An exposed strand edge posed the main chemical problem at this site on an archaeal DUF2493 domain-containing protein. Its backbone offered hydrogen bonds to a partner strand, but that partner also had to fit among aliphatic side chains, aromatic rings and charged groups.

Target sequence: MEKIDMIIHIWDGMAENGKTGAEIVAELGGKDLNRDGRVVNLVICGNSKFYDYSWLENQLDLWVEKHTYPDMIILGGASGVDFLAERWADNNNIPLAVYNEAWSKPRPDFAKDSGRPEAVSSLAKEMLTNATHMLAFPGPDSVWTKKMMEMGVQMNVPIACVELPTSGL

Starting 69-residue minibinder: GKPPKKRFTVYIKQVRDLNGNLLKYKVLIAVHDLTKSPVEVEPYRFELSPENTLEEVLEFVEEFVEAKQ

All structures and outcomes here came from computational models, and none was checked in the lab. Each round was made from, and compared with, the best design so far, called the parent.

## Round 1

L28I with P43E ranked worse than the starting parent. Binder Pro43 had rested against target Tyr51 and Asp113, with a backbone hydrogen bond to the latter. Glutamate bonded to target Tyr51 and Ser79 instead, and neighbouring salt bridges disappeared. Isoleucine kept the leucine's contacts and added target Trp103, making P43E the likelier culprit.

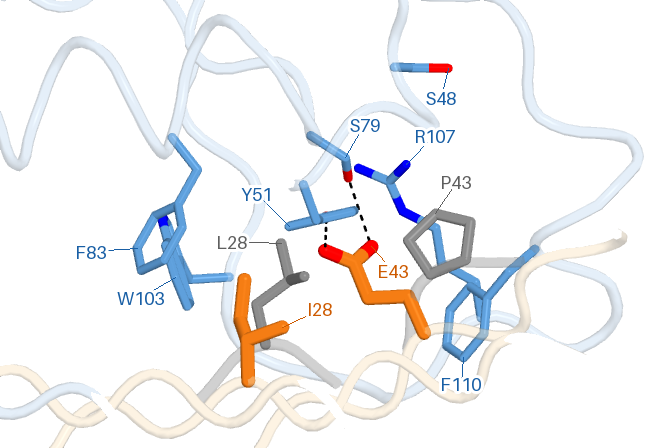
P43E and L28I, with old side chains gray, new ones orange, and target residues including Tyr51, Ser79 and Phe83 blue. Only one of the repeated predictions is pictured each time, with dashes for its possible hydrogen bonds; a bond that most other predictions lack is treated as absent in the text.

## Round 2

H32V, P43H and E47Y together were predicted to be severely damaging. Of the replaced residues, Pro43 had engaged the target most. The mutant could not be placed reliably, so contacts could not explain the loss.

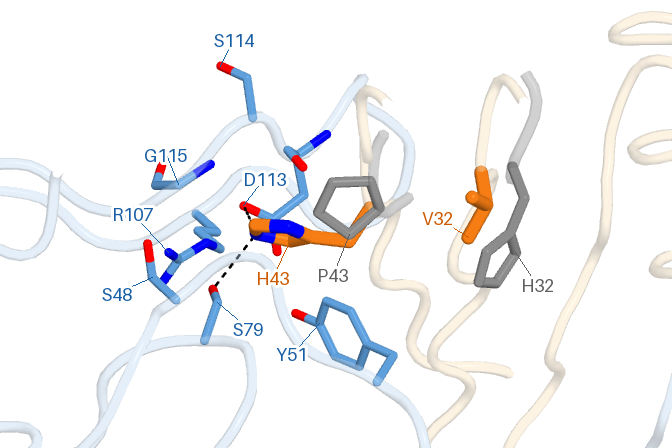
P43H and H32V with target Tyr51, Ser79 and Asp113.

## Round 3

With K13N and R45F, predicted affinity decreased. Binder Lys13 had formed salt bridges with target Glu86 and Asp90, and binder Arg45 with target Asp113. Asparagine bonded to the backbone of target Gly13 and phenylalanine met target Trp103, apparently a poor exchange for those charge pairs.

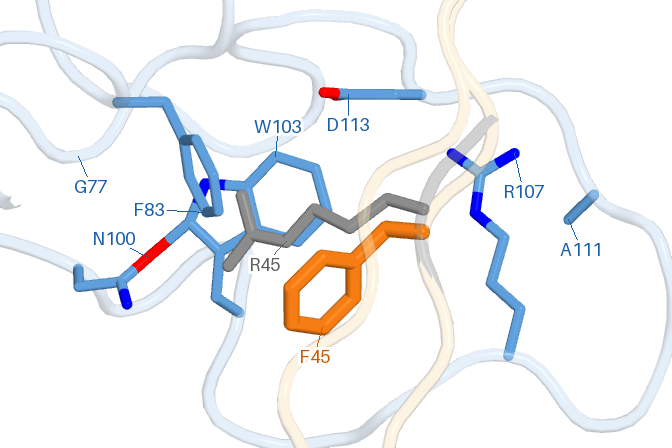
R45F with target Gly77, Trp103 and Asp113.

## Round 4

Q14R plus R45F was predicted to be tolerated, without displacing the parent. Arginine turned a hydrogen bond to target Asp12 into a salt bridge. Phenylalanine lay against target Phe83 and Arg107, giving up bonds to Gly77 and Asp113. A gain and a loss may have cancelled.

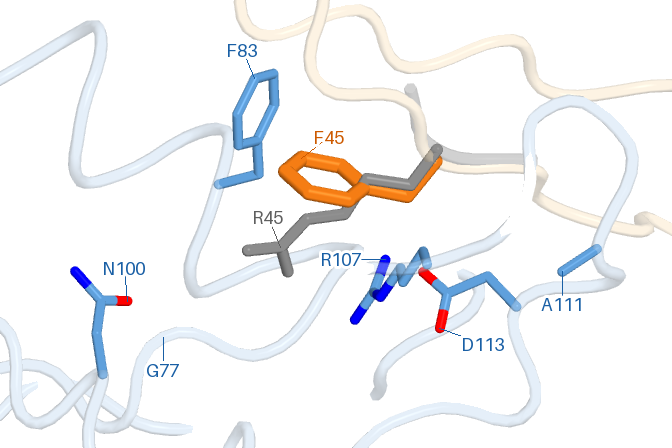
R45F with target Phe83, Arg107 and Asp113.

## Round 5

R7F and L23F left the ranking about level and were not kept. Binder position 7 traded its salt bridge to target Asp5 for wider packing that included Met6, Ile7 and Leu169, perhaps an even swap. Binder residue 23 only grazed target Ala15 in either form.

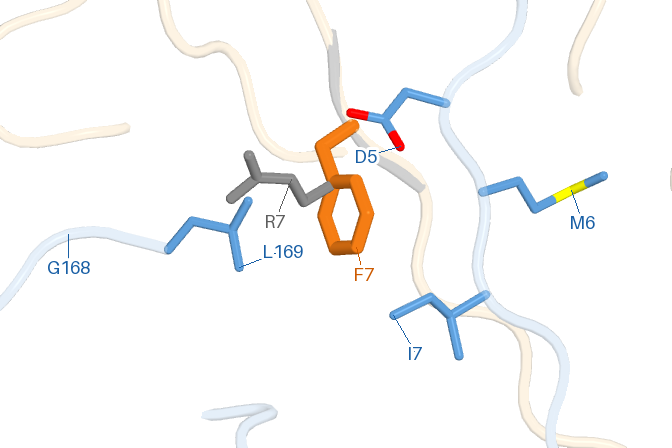
R7F with target Asp5, Met6, Ile7 and Leu169.

## Round 6

Q14R with F46V was expected to enhance affinity, and both mutations were carried forward. Binder Arg14 again paired with target Asp12 while preserving the backbone bonds between the strands. Valine lost the phenylalanine's contact with target Phe110, so the salt bridge seemed the likelier benefit, though it was not isolated.

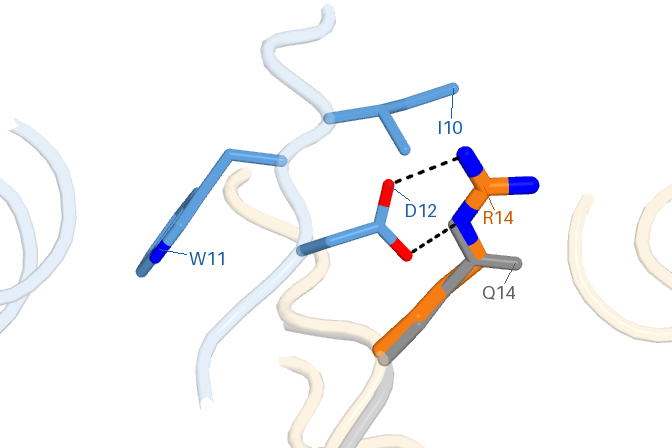
Q14R with target Ile10, Trp11 and Asp12.

## Round 7

The K13R and E42P variant ranked below the new parent. Arginine kept the bridge to target Asp90 but exchanged Glu86 for Glu16, and proline gained contact with target Lys112. Elsewhere, the binder's first strand lost some packing against target Ile4, Ile10 and Tyr51, suggesting a poorer fit despite the conserved charge at 13.

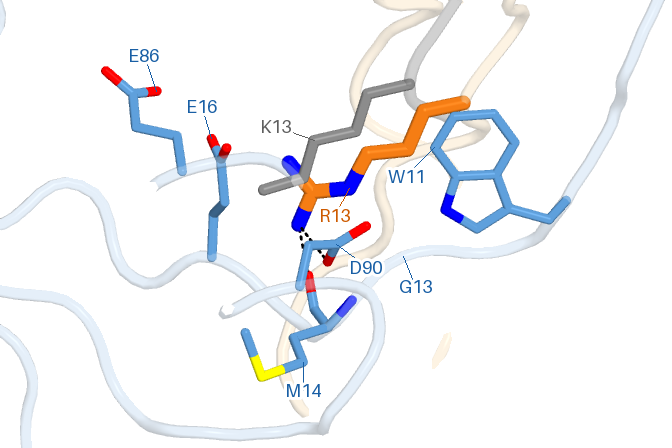
K13R with target Glu16, Glu86 and Asp90.

## Round 8

I12V and K13Q were expected to reduce affinity. Valine retained its backbone bonds but no longer reached the side chain of target Ile10. Glutamine offered a neutral hydrogen bond to target Asp90 where lysine had bridged Glu86 and Asp90. Either loss could have mattered.

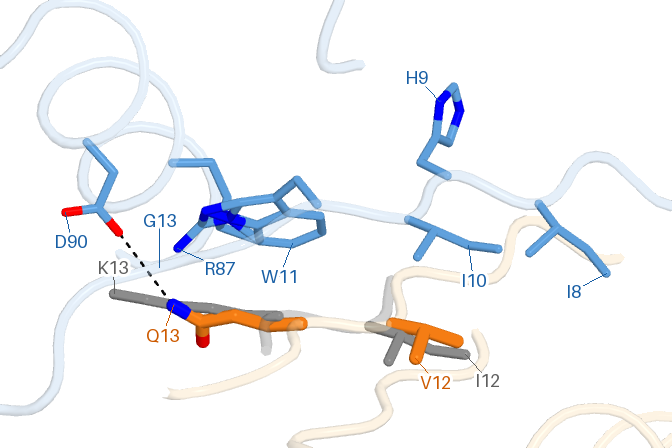
K13Q and I12V with target Ile10, Trp11 and Asp90.

## Round 9

Predicted affinity fell sharply with A30L and R45E. Glutamate lost the arginine's bond to the backbone of target Gly77, although it gained a salt bridge to target Arg107. Leucine, like alanine, touched target Tyr51, but binder Tyr11 lost its hold on that residue, possibly through crowding.

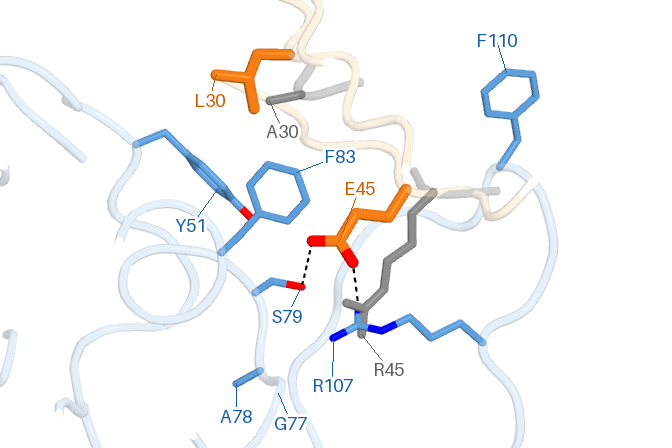
R45E and A30L with target Tyr51, Gly77, Ser79 and Arg107.

## Round 10

E47W with V65I ranked about the same, so the parent stayed. Where glutamate had only brushed target Trp103, tryptophan lay along the loop from Trp103 to Pro106. Isoleucine kept the valine's contacts with target Ile4 and Met6. The contacts did not explain why the extra packing earned nothing.

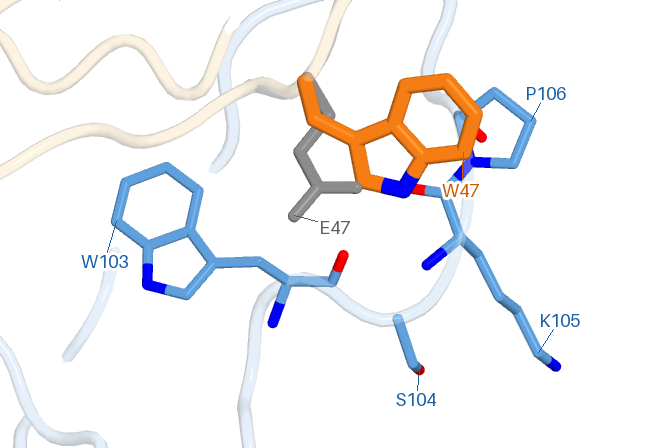
E47W with target Trp103, Ser104, Lys105 and Pro106.

## Round 11

Y11F, E47Q and L54F together ranked higher and became the parent. Binder Phe11 lost the tyrosine's hydrogen bond but stayed among target His9, Trp11, Tyr51, Phe83 and Leu84, a largely nonpolar setting that may suit a plain ring. On the binder helix, Phe54 brought a larger side chain to target Ile10. Binder Gln47 made little contact. No single mutation could be credited.

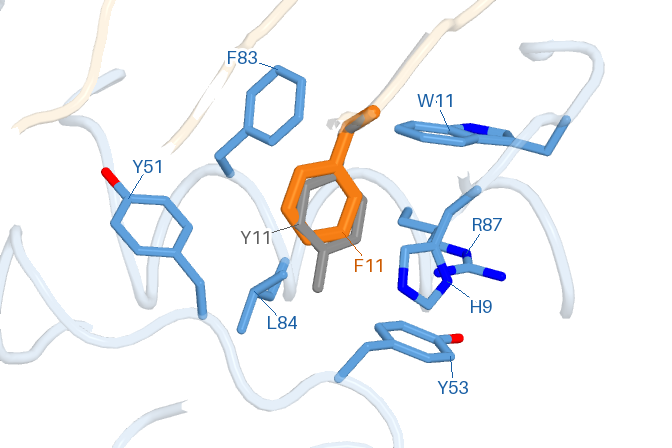
Y11F with target His9, Trp11, Tyr51, Phe83 and Leu84.

## Round 12

The combination of R7N, E42Q and R45M ranked far worse. It removed salt bridges to target Asp5, Lys49 and Asp113, respectively. Binder Gln42 and Met45 found no lasting partners and the binder shifted position, suggesting that these charges had collectively helped to orient it.

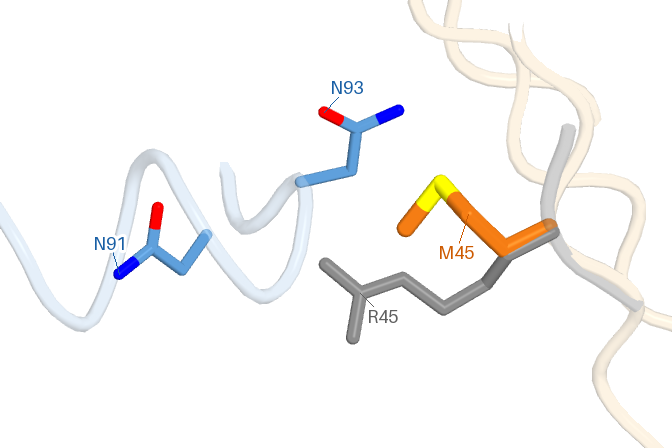
R45M, with the old binder overlaid on the new pose, and target Asn91 and Asn93.

## Round 13

L18F and E42D were predicted to be tolerated but were not adopted. The shorter aspartate kept the bridge to target Lys49 and added one to Lys112. In a binder loop, phenylalanine gave up the leucine's contact with target Asn17 and only skimmed Met14.

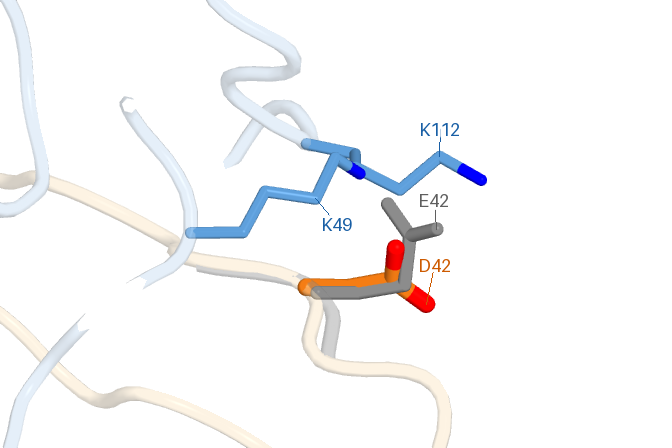
E42D with target Lys49 and Lys112.

## Round 14

Predicted affinity increased with T9I and Y44F, and both joined the parent. Binder Phe44 kept the contact with target Lys112 and added Phe110, plausibly a good partner for a less polar ring. Binder Ile9, like threonine, scarcely met the target, though an indirect contribution remained possible.

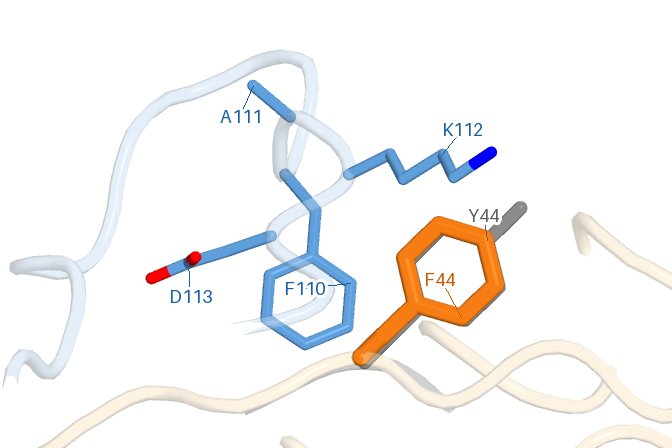
Y44F with target Phe110 and Lys112.

## Round 15

R7K combined with R45F was predicted to be damaging. Lysine preserved the contact with target Asp5. In this parent, binder Arg45 had hydrogen-bonded to target Ser79 and the backbones of Gly77 and Ala102 while lying against Trp103. Phenylalanine, whose ring has no such donors, made only a backbone bond to target Ala111, which probably explained the decline.

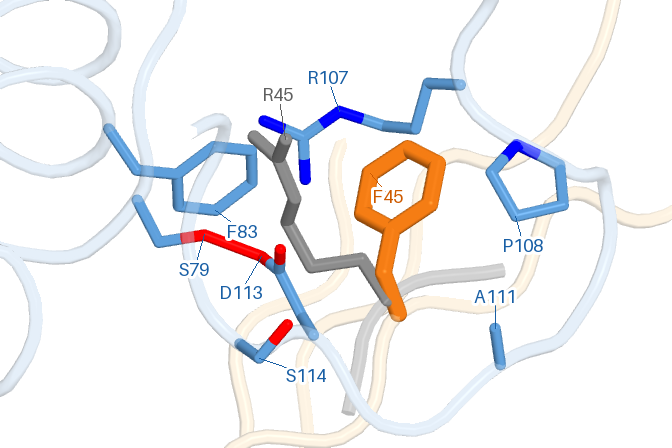
R45F with target Ser79, Phe83 and Ala111.

## Round 16

R14Q and K26A ranked lower. The reversion reduced the salt bridge with target Asp12 to a hydrogen bond. Alanine abandoned the lysine's bridges to target Glu16, Glu86 and Glu101, and binder Lys13 also lost Glu86. This acidic surface seemed to need positive partners.

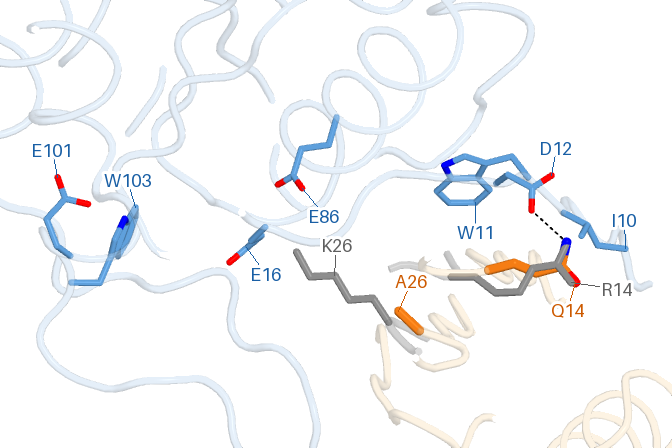
R14Q and K26A with target Asp12, Glu16, Glu86 and Glu101.

## Round 17

K26L, F54I and F64I were expected to reduce affinity. The isoleucines still reached target Ile10 and Phe110, respectively, whereas leucine lost the lysine's salt bridges and hardly met target Phe83. That pointed again to the charge at binder position 26, although the smaller helix residues may have contributed.

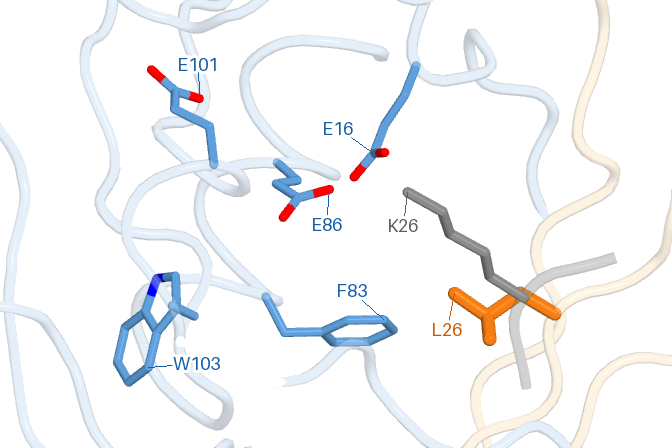
K26L with target Glu16, Phe83, Glu86 and Glu101.

## Round 18

K13A with R45Y lowered predicted affinity. Alanine still touched target Trp11 but could not pair with Glu86 or Asp90. Tyrosine settled against target Phe83 without the arginine's hydrogen bonds. As in round 3, aromatic packing apparently failed to repay the lost polar contacts.

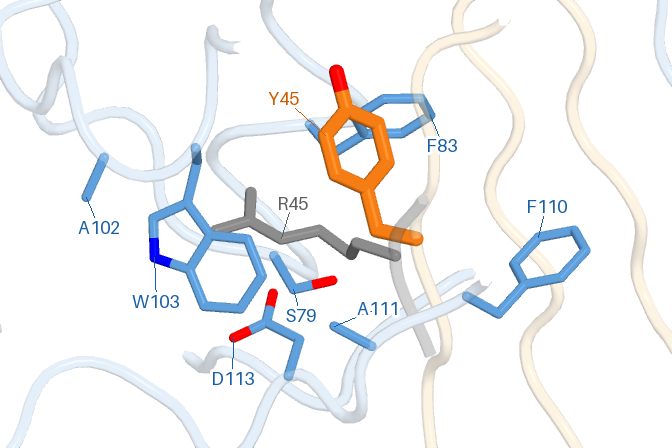
R45Y with target Ser79, Phe83, Ala102 and Trp103.

## What the predictions favored

The best design came from round 14 and ranked far above the start, carrying T9I, Y11F, Q14R, Y44F, F46V, E47Q and L54F.

Final sequence: GKPPKKRFIVFIKRVRDLNGNLLKYKVLIAVHDLTKSPVEVEPFRVQLSPENTFEEVLEFVEEFVEAKQ

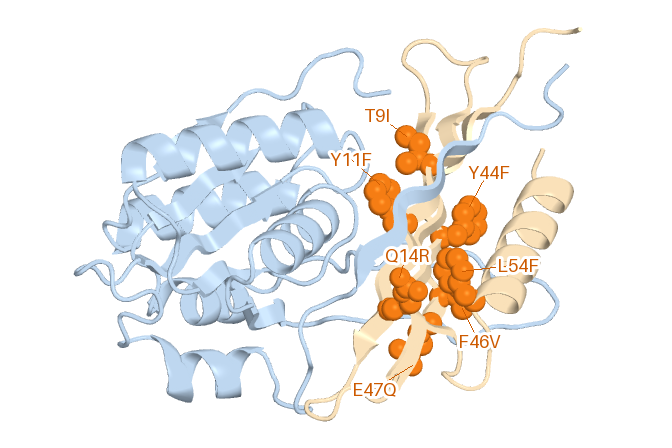
The whole final complex, with the target pale blue, the binder pale orange and side chains changed from the start as orange spheres.

The modelled interface rested on binder residues 8, 10, 12, 14 and 16 pairing their backbones with the target from Asp5 to Glu16. Around this strand, the predictions favored nonpolar packing: binder Phe11 in the target's aromatic cluster, binder Ile12 and Phe54 against target Ile10, and binder Phe44 against target Phe110.

They also favored positive side chains facing the target's acids, with binder Lys13 at Glu86 and Asp90, binder Arg14 at Asp12, and binder Lys26 among Glu16, Glu86 and Glu101. Binder Arg45 supplied hydrogen bonds to the target loops, and either acid at binder position 42 suited the nearby target lysines.

The changes to avoid, by these predictions, were replacing binder Lys13, Lys26 or Pro43, or removing several salt bridges at once. Replacing Arg45 was tolerated only alongside Q14R, and extra aromatic contact at binder position 7 or 47 brought no clear gain. Because mutations always came in groups, each single-residue preference remained an inference.